Editing a minibinder against a bacterial AAA family ATPase

The target is a bacterial AAA family ATPase, or possibly one domain of it: MEKALKLLPLGTSDFENLRHRDQIYVDKTDMICELASVPGKFFFARPRRFGKSLLLSTFESLFRDGLKNFQGLKIEQLWTDKSTYKVIKLDFSRVKPEGTFEDFCQYFDNYLEAQFSLIGFKKEDNGLFLSNQIEIFLAGLSSSSLVLLIDEYDAPLTACLDNKEFFERVRNYLSRFYGILKANDRVLRFLFITGIKKFNKTSIFSELNNLSDVSLSPRFGTLLGYTHEEVETYFDGYLTQSASVLSVSRDELLRSLTKQYDGFCFERTTTKKVFAPWSLLKFFSEPEVGLLIIGLKAAEGPLR

The starting design is a 67-residue minibinder: MKTKEEFKKLAKEIFDRGKREGKSDEEVDLEMMRLQKEARKHPDKKTVEDVLDYSDALIFRFNNQLN

The site consists largely of target loops and mixes positive charge with nonpolar surface. From the binder's third helix, E49 and D53 form salt bridges with target R49, and D56 forms one with target R48. Further along, binder A57 rests on target F264, and binder F60 lies against target A45, R46, P47 and F266. The binder's second helix sets L30 and M33 against target L161 and D162.

All structures and outcomes here come from a structure prediction model, so real binding may differ. Each round edits the best design so far, called the template, and is judged against it.

Round 1 combines A57I and F60Y in the third helix, and the variant performs about as well as the template in silico. The isoleucine reaches target P47 as well as F264, while the tyrosine keeps the old ring's contacts and adds hydrogen bonds to target R46 and the A45 backbone. Binder D56 loses its packing against target R48, which may offset these gains. Neither edit is kept.

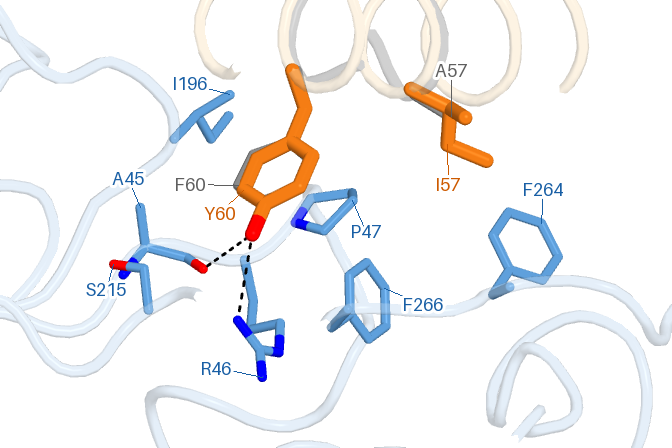
A57I and F60Y near target A45, R46, P47, F264 and F266, with old side chains in gray, new ones in orange and target residues in blue. Each close-up shows one of several predicted models, with close polar atoms joined by dashes; the text goes by what most predictions agree on, which may be fewer bonds.

Round 2 tries E49M in the same helix, and the modelled interaction holds steady. The salt bridge to target R49 gives way to a glancing contact, and binder D53 stops packing against that arginine. The bridge seems to contribute little, as is common when charges are exposed to water. The template stays.

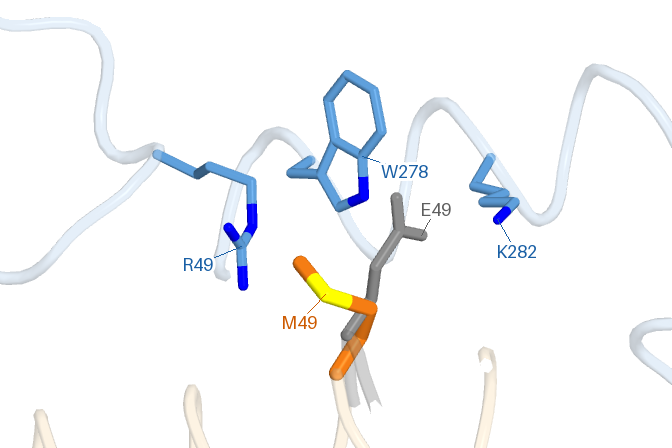
E49M beside target R49, W278 and K282.

Round 3 pairs E49Q with Q65Y, in the binder's closing loop, and underperforms in silico. Glutamine removes the charge that pairs with target R49, and tyrosine replaces a residue that only grazes target R268. The variant cannot be placed reliably, so no new contacts explain the loss or show which edit causes it. Both are dropped.

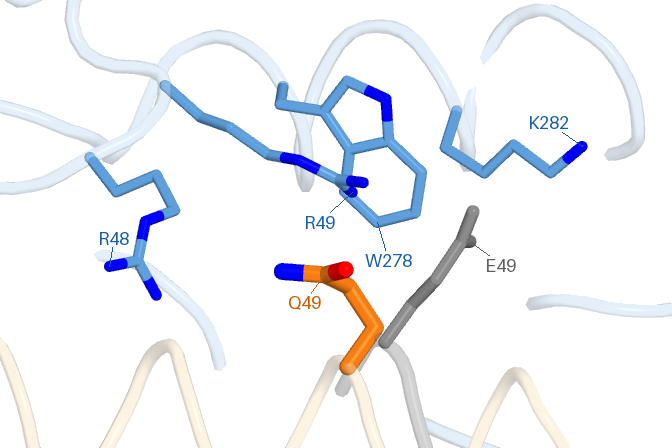
E49Q with target R48, R49, W278 and K282.

With L30V in the second helix and E49S in the third, round 4 comes out about level in silico. The shorter valine gives up leucine's packing against target L161 and D162 and only brushes L161, while serine cannot form the salt bridge to target R49. Neither original contact appears essential, and the template is unchanged.

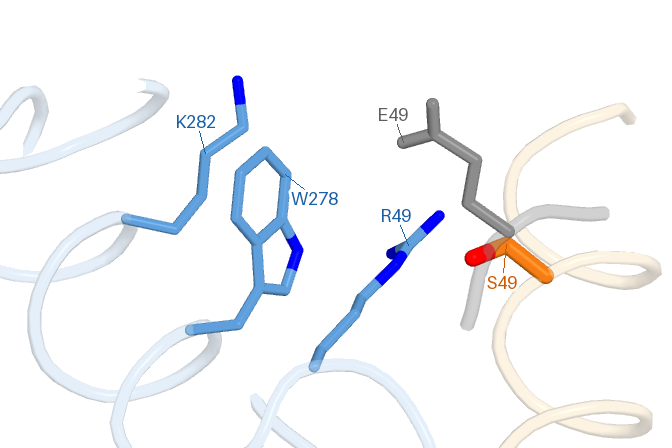
E49S near target R49, W278 and K282.

Round 5 makes K46M in the third helix, and the modelled interaction gets weaker. The lysine has only marginal contact with target K282, E286 and V289, and the variant's pose is uncertain, so the contacts offer no clear cause. K46 stays.

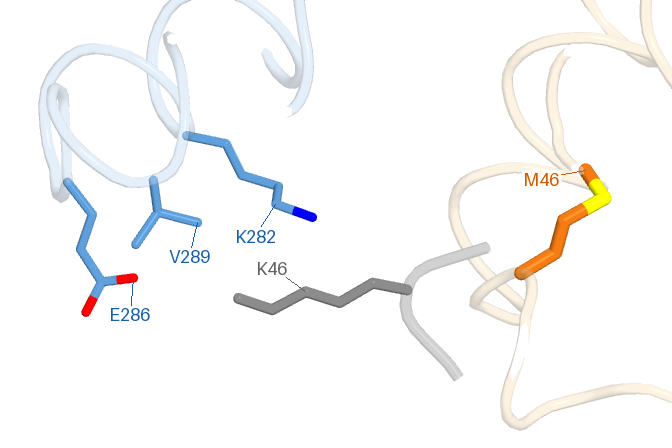
K46M laid onto the template's pose, with target K282, E286 and V289.

D29F, in the second helix, leaves the modelled interaction much the same in round 6. Where aspartate touches target K197, the ring also reaches L161, I196 and F199. The pose shifts, bringing binder F60 against target L216, but binder M33, D53 and I59 each lose packing. A local gain seems to be paid for elsewhere, and the edit is set aside.

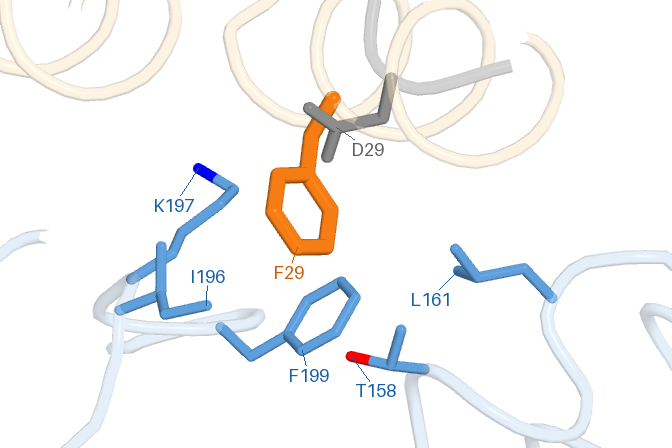
D29F among target L161, I196, K197 and F199.

Round 7 tests F60L, which underperforms in silico. Phenylalanine spans target A45, R46, P47 and F266, and the leucine variant has no dependable pose. Since tyrosine is tolerated here in round 1, this patch probably needs a broad aromatic ring. The template keeps F60.

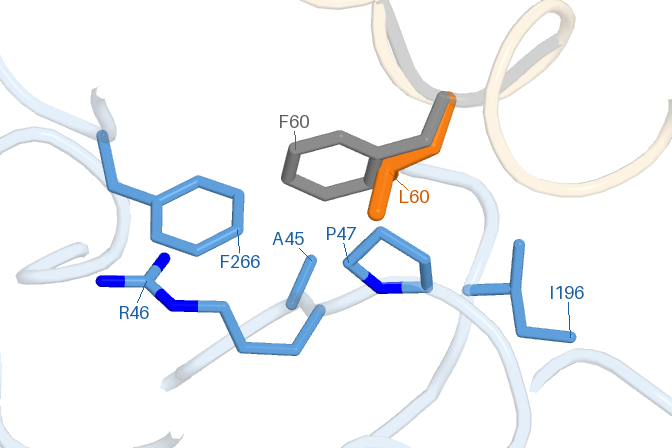
F60L laid onto the template's pose, with target A45, R46, P47 and F266.

Round 8 introduces A57Y, and the modelled interaction gets much stronger. Alanine reaches only target F264, whereas tyrosine lies against both F264 and F266 and hydrogen bonds to the backbone of C265 between them. A ring with a polar tip plausibly suits this aromatic loop in a way that the isoleucine of round 1 cannot.

The pose also shifts. Binder E26 meets target F199 and binder Q36 hydrogen bonds to target R48, although binder R40 now brings a like charge near that arginine. Binder F60 leaves target R46 and P47, and binder D53 no longer packs against target R49. The A57Y variant becomes the template.

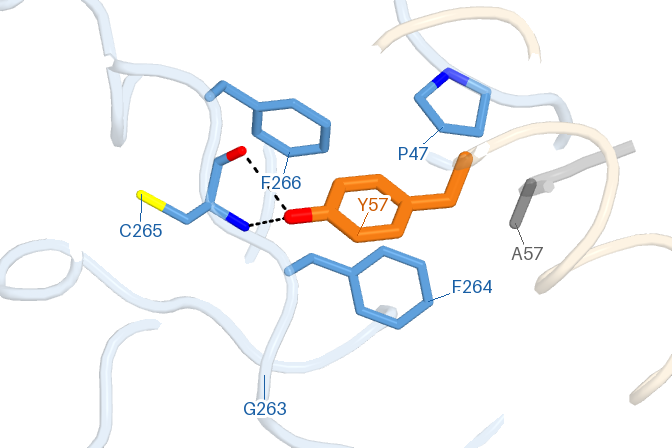
A57Y with target P47, G263, F264, C265 and F266.

In round 9, E49R underperforms the new template in silico. In this pose the glutamate rests on target W278. Arginine keeps that contact but also presses against target R49, and repulsion between the two positive charges is the likely cost. The edit is dropped.

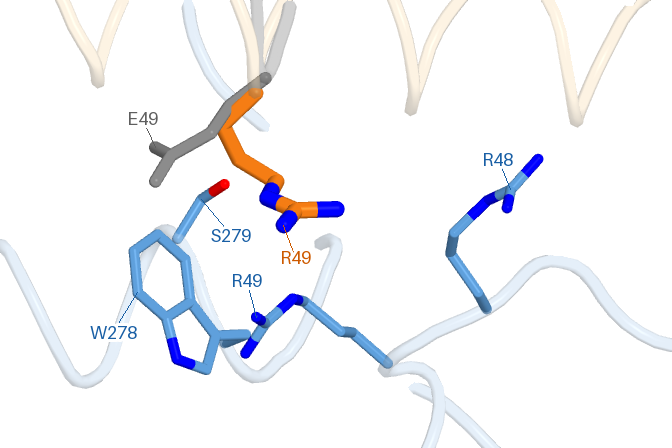
E49R beside target R48, R49, W278 and S279.

Round 10 places Q65I in the closing loop, and the modelled interaction gets much weaker. Glutamine only skims target N200 and R268, and isoleucine makes no lasting contact. The losses appear elsewhere: binder D56 gives up its hydrogen bond to the target R48 backbone, and binder N63 and N64 lose theirs to target K198. Q65 may help this end of the binder hold its shape, and it is retained.

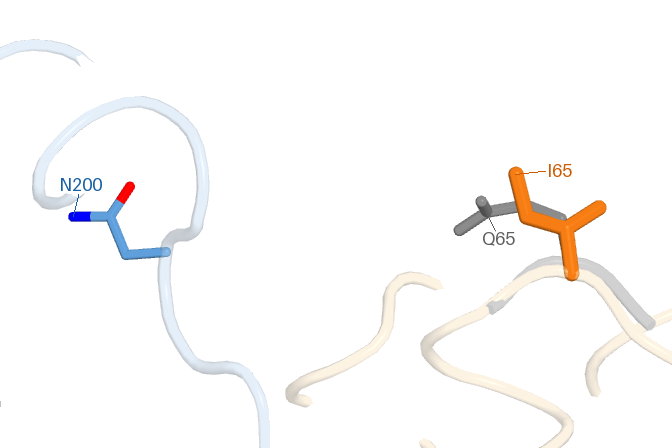
Q65I with target N200.

Round 11 makes K4M in the first helix, with no appreciable change in silico. Neither side chain holds a steady contact with the target in this comparison, which fits the result. The template stays as it is.

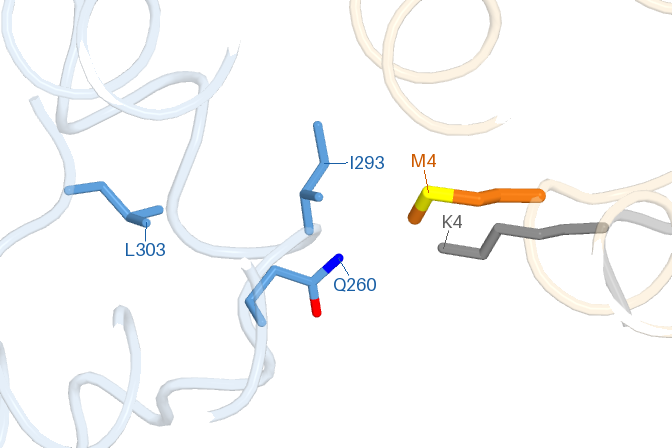
K4M with target Q260, I293 and L303.

Round 12 combines E49M with N64Y, at the end of the third helix, and outperforms the template in silico. Methionine keeps the contact with target W278 and adds packing along target R49. At position 64, asparagine hydrogen bonds to target K198 and touches L216, whereas tyrosine lies against target K198, D213, S215 and L216 and hydrogen bonds to D213 and S215.

Elsewhere, binder D50 gains a hydrogen bond to target S279, and binder K45 settles on target W278, near the like charge of R49, while binder E26 and N63 lose packing. The tyrosine is a tempting explanation, but E49M has been tested alone only in the earlier pose, so the credit belongs to the pair. Both edits enter the template.

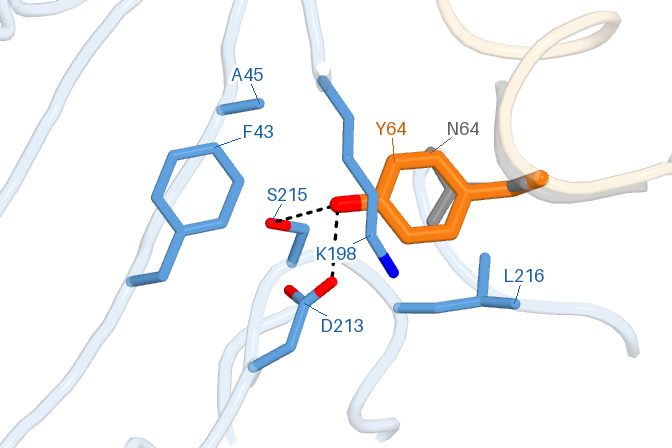
N64Y among target K198, D213, S215 and L216.

In round 13, D53A in the third helix makes the modelled interaction stronger. By now the aspartate lies against target F264, without its original salt bridge, while alanine makes only light contact with target P47, R48 and F264. The gain may come from removing a charge from a nonpolar surface, and from alanine's preference for helices. The edit is carried forward.

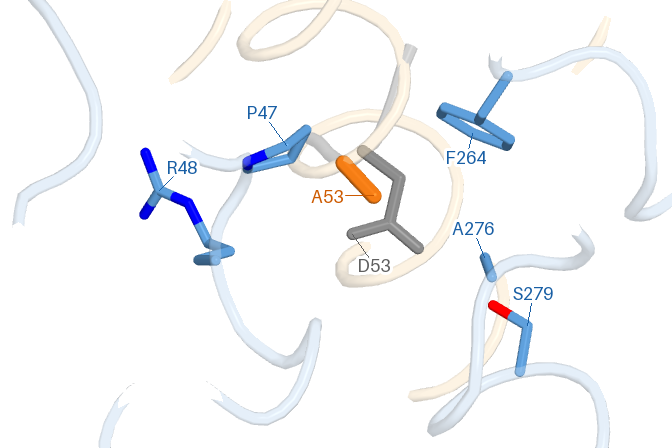
D53A near target P47, R48 and F264.

Round 14 applies F60I and Y64D together and underperforms in silico by a wide margin. It removes one ring from target A45, S215, L216 and F266 and another from the adjoining patch around target D213, where aspartate could also meet a like charge. Without a trustworthy pose these reasons remain inferences, and the two effects cannot be separated. Both rings stay.

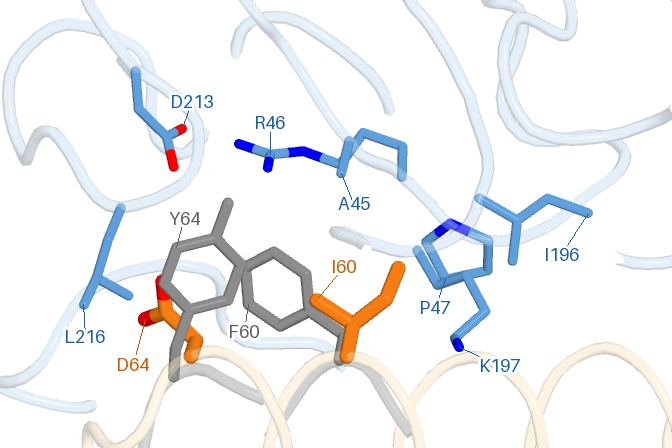
F60I and Y64D laid onto the template's pose, with target A45, P47, D213 and L216.

Round 15 pairs M33H, in the second helix, with M49E, and the modelled interaction gets weaker. The binder adopts a different pose, in which position 33 moves from target L161 to K201, and position 49 from target R49 and W278 to N172. Losing nonpolar packing at either position could be responsible. Neither edit is kept.

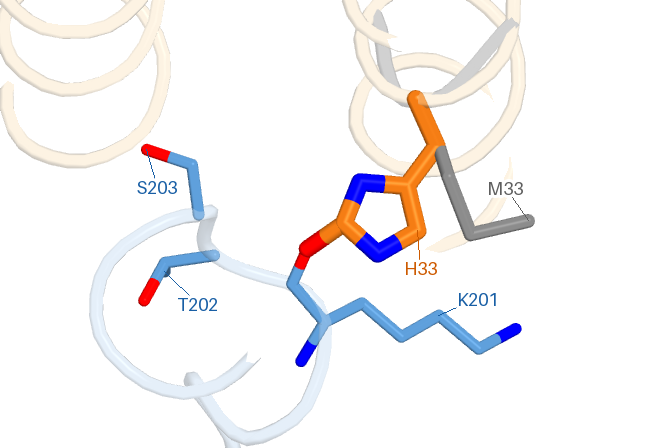
M33H with target K201, T202 and S203, the template laid onto the variant's pose.

The best design is the template from round 13, which carries E49M, D53A, A57Y and N64Y and far outperforms the start in silico: MKTKEEFKKLAKEIFDRGKREGKSDEEVDLEMMRLQKEARKHPDKKTVMDVLAYSDYLIFRFNYQLN

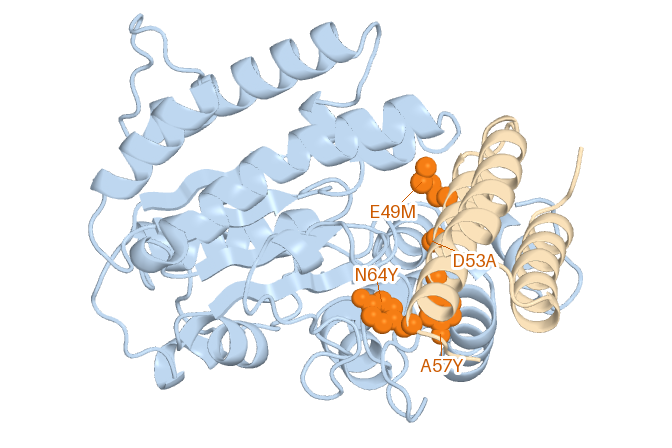
The whole final complex, with the target in pale blue, the binder in pale orange and side chains that differ from the start as orange spheres.

The predictions favor a binder whose third helix presents a row of aromatic side chains. The clearest preference is for tyrosine at 57, which meets target F264 and F266 and the backbone between them. Position 60 appears to need a ring against target A45 and F266, and tyrosine at 64, favored together with M49, supplies packing and hydrogen bonds around target D213, S215 and L216. In this pose, alanine is preferred to aspartate at 53, and uncharged methionine at 49 fits beside target R49 and W278. Binder D56 pairs with target R48 in the confidently modelled final interface, although no round edits it.

The predictions argue against arginine at binder position 49, a nonaromatic side chain at 60, and nonpolar replacements for binder K46 or Q65, even though those two have little direct contact with the target. Extra contacts alone, as with D29F, bring no predicted gain when others are lost, so each edit is best judged across the whole interface.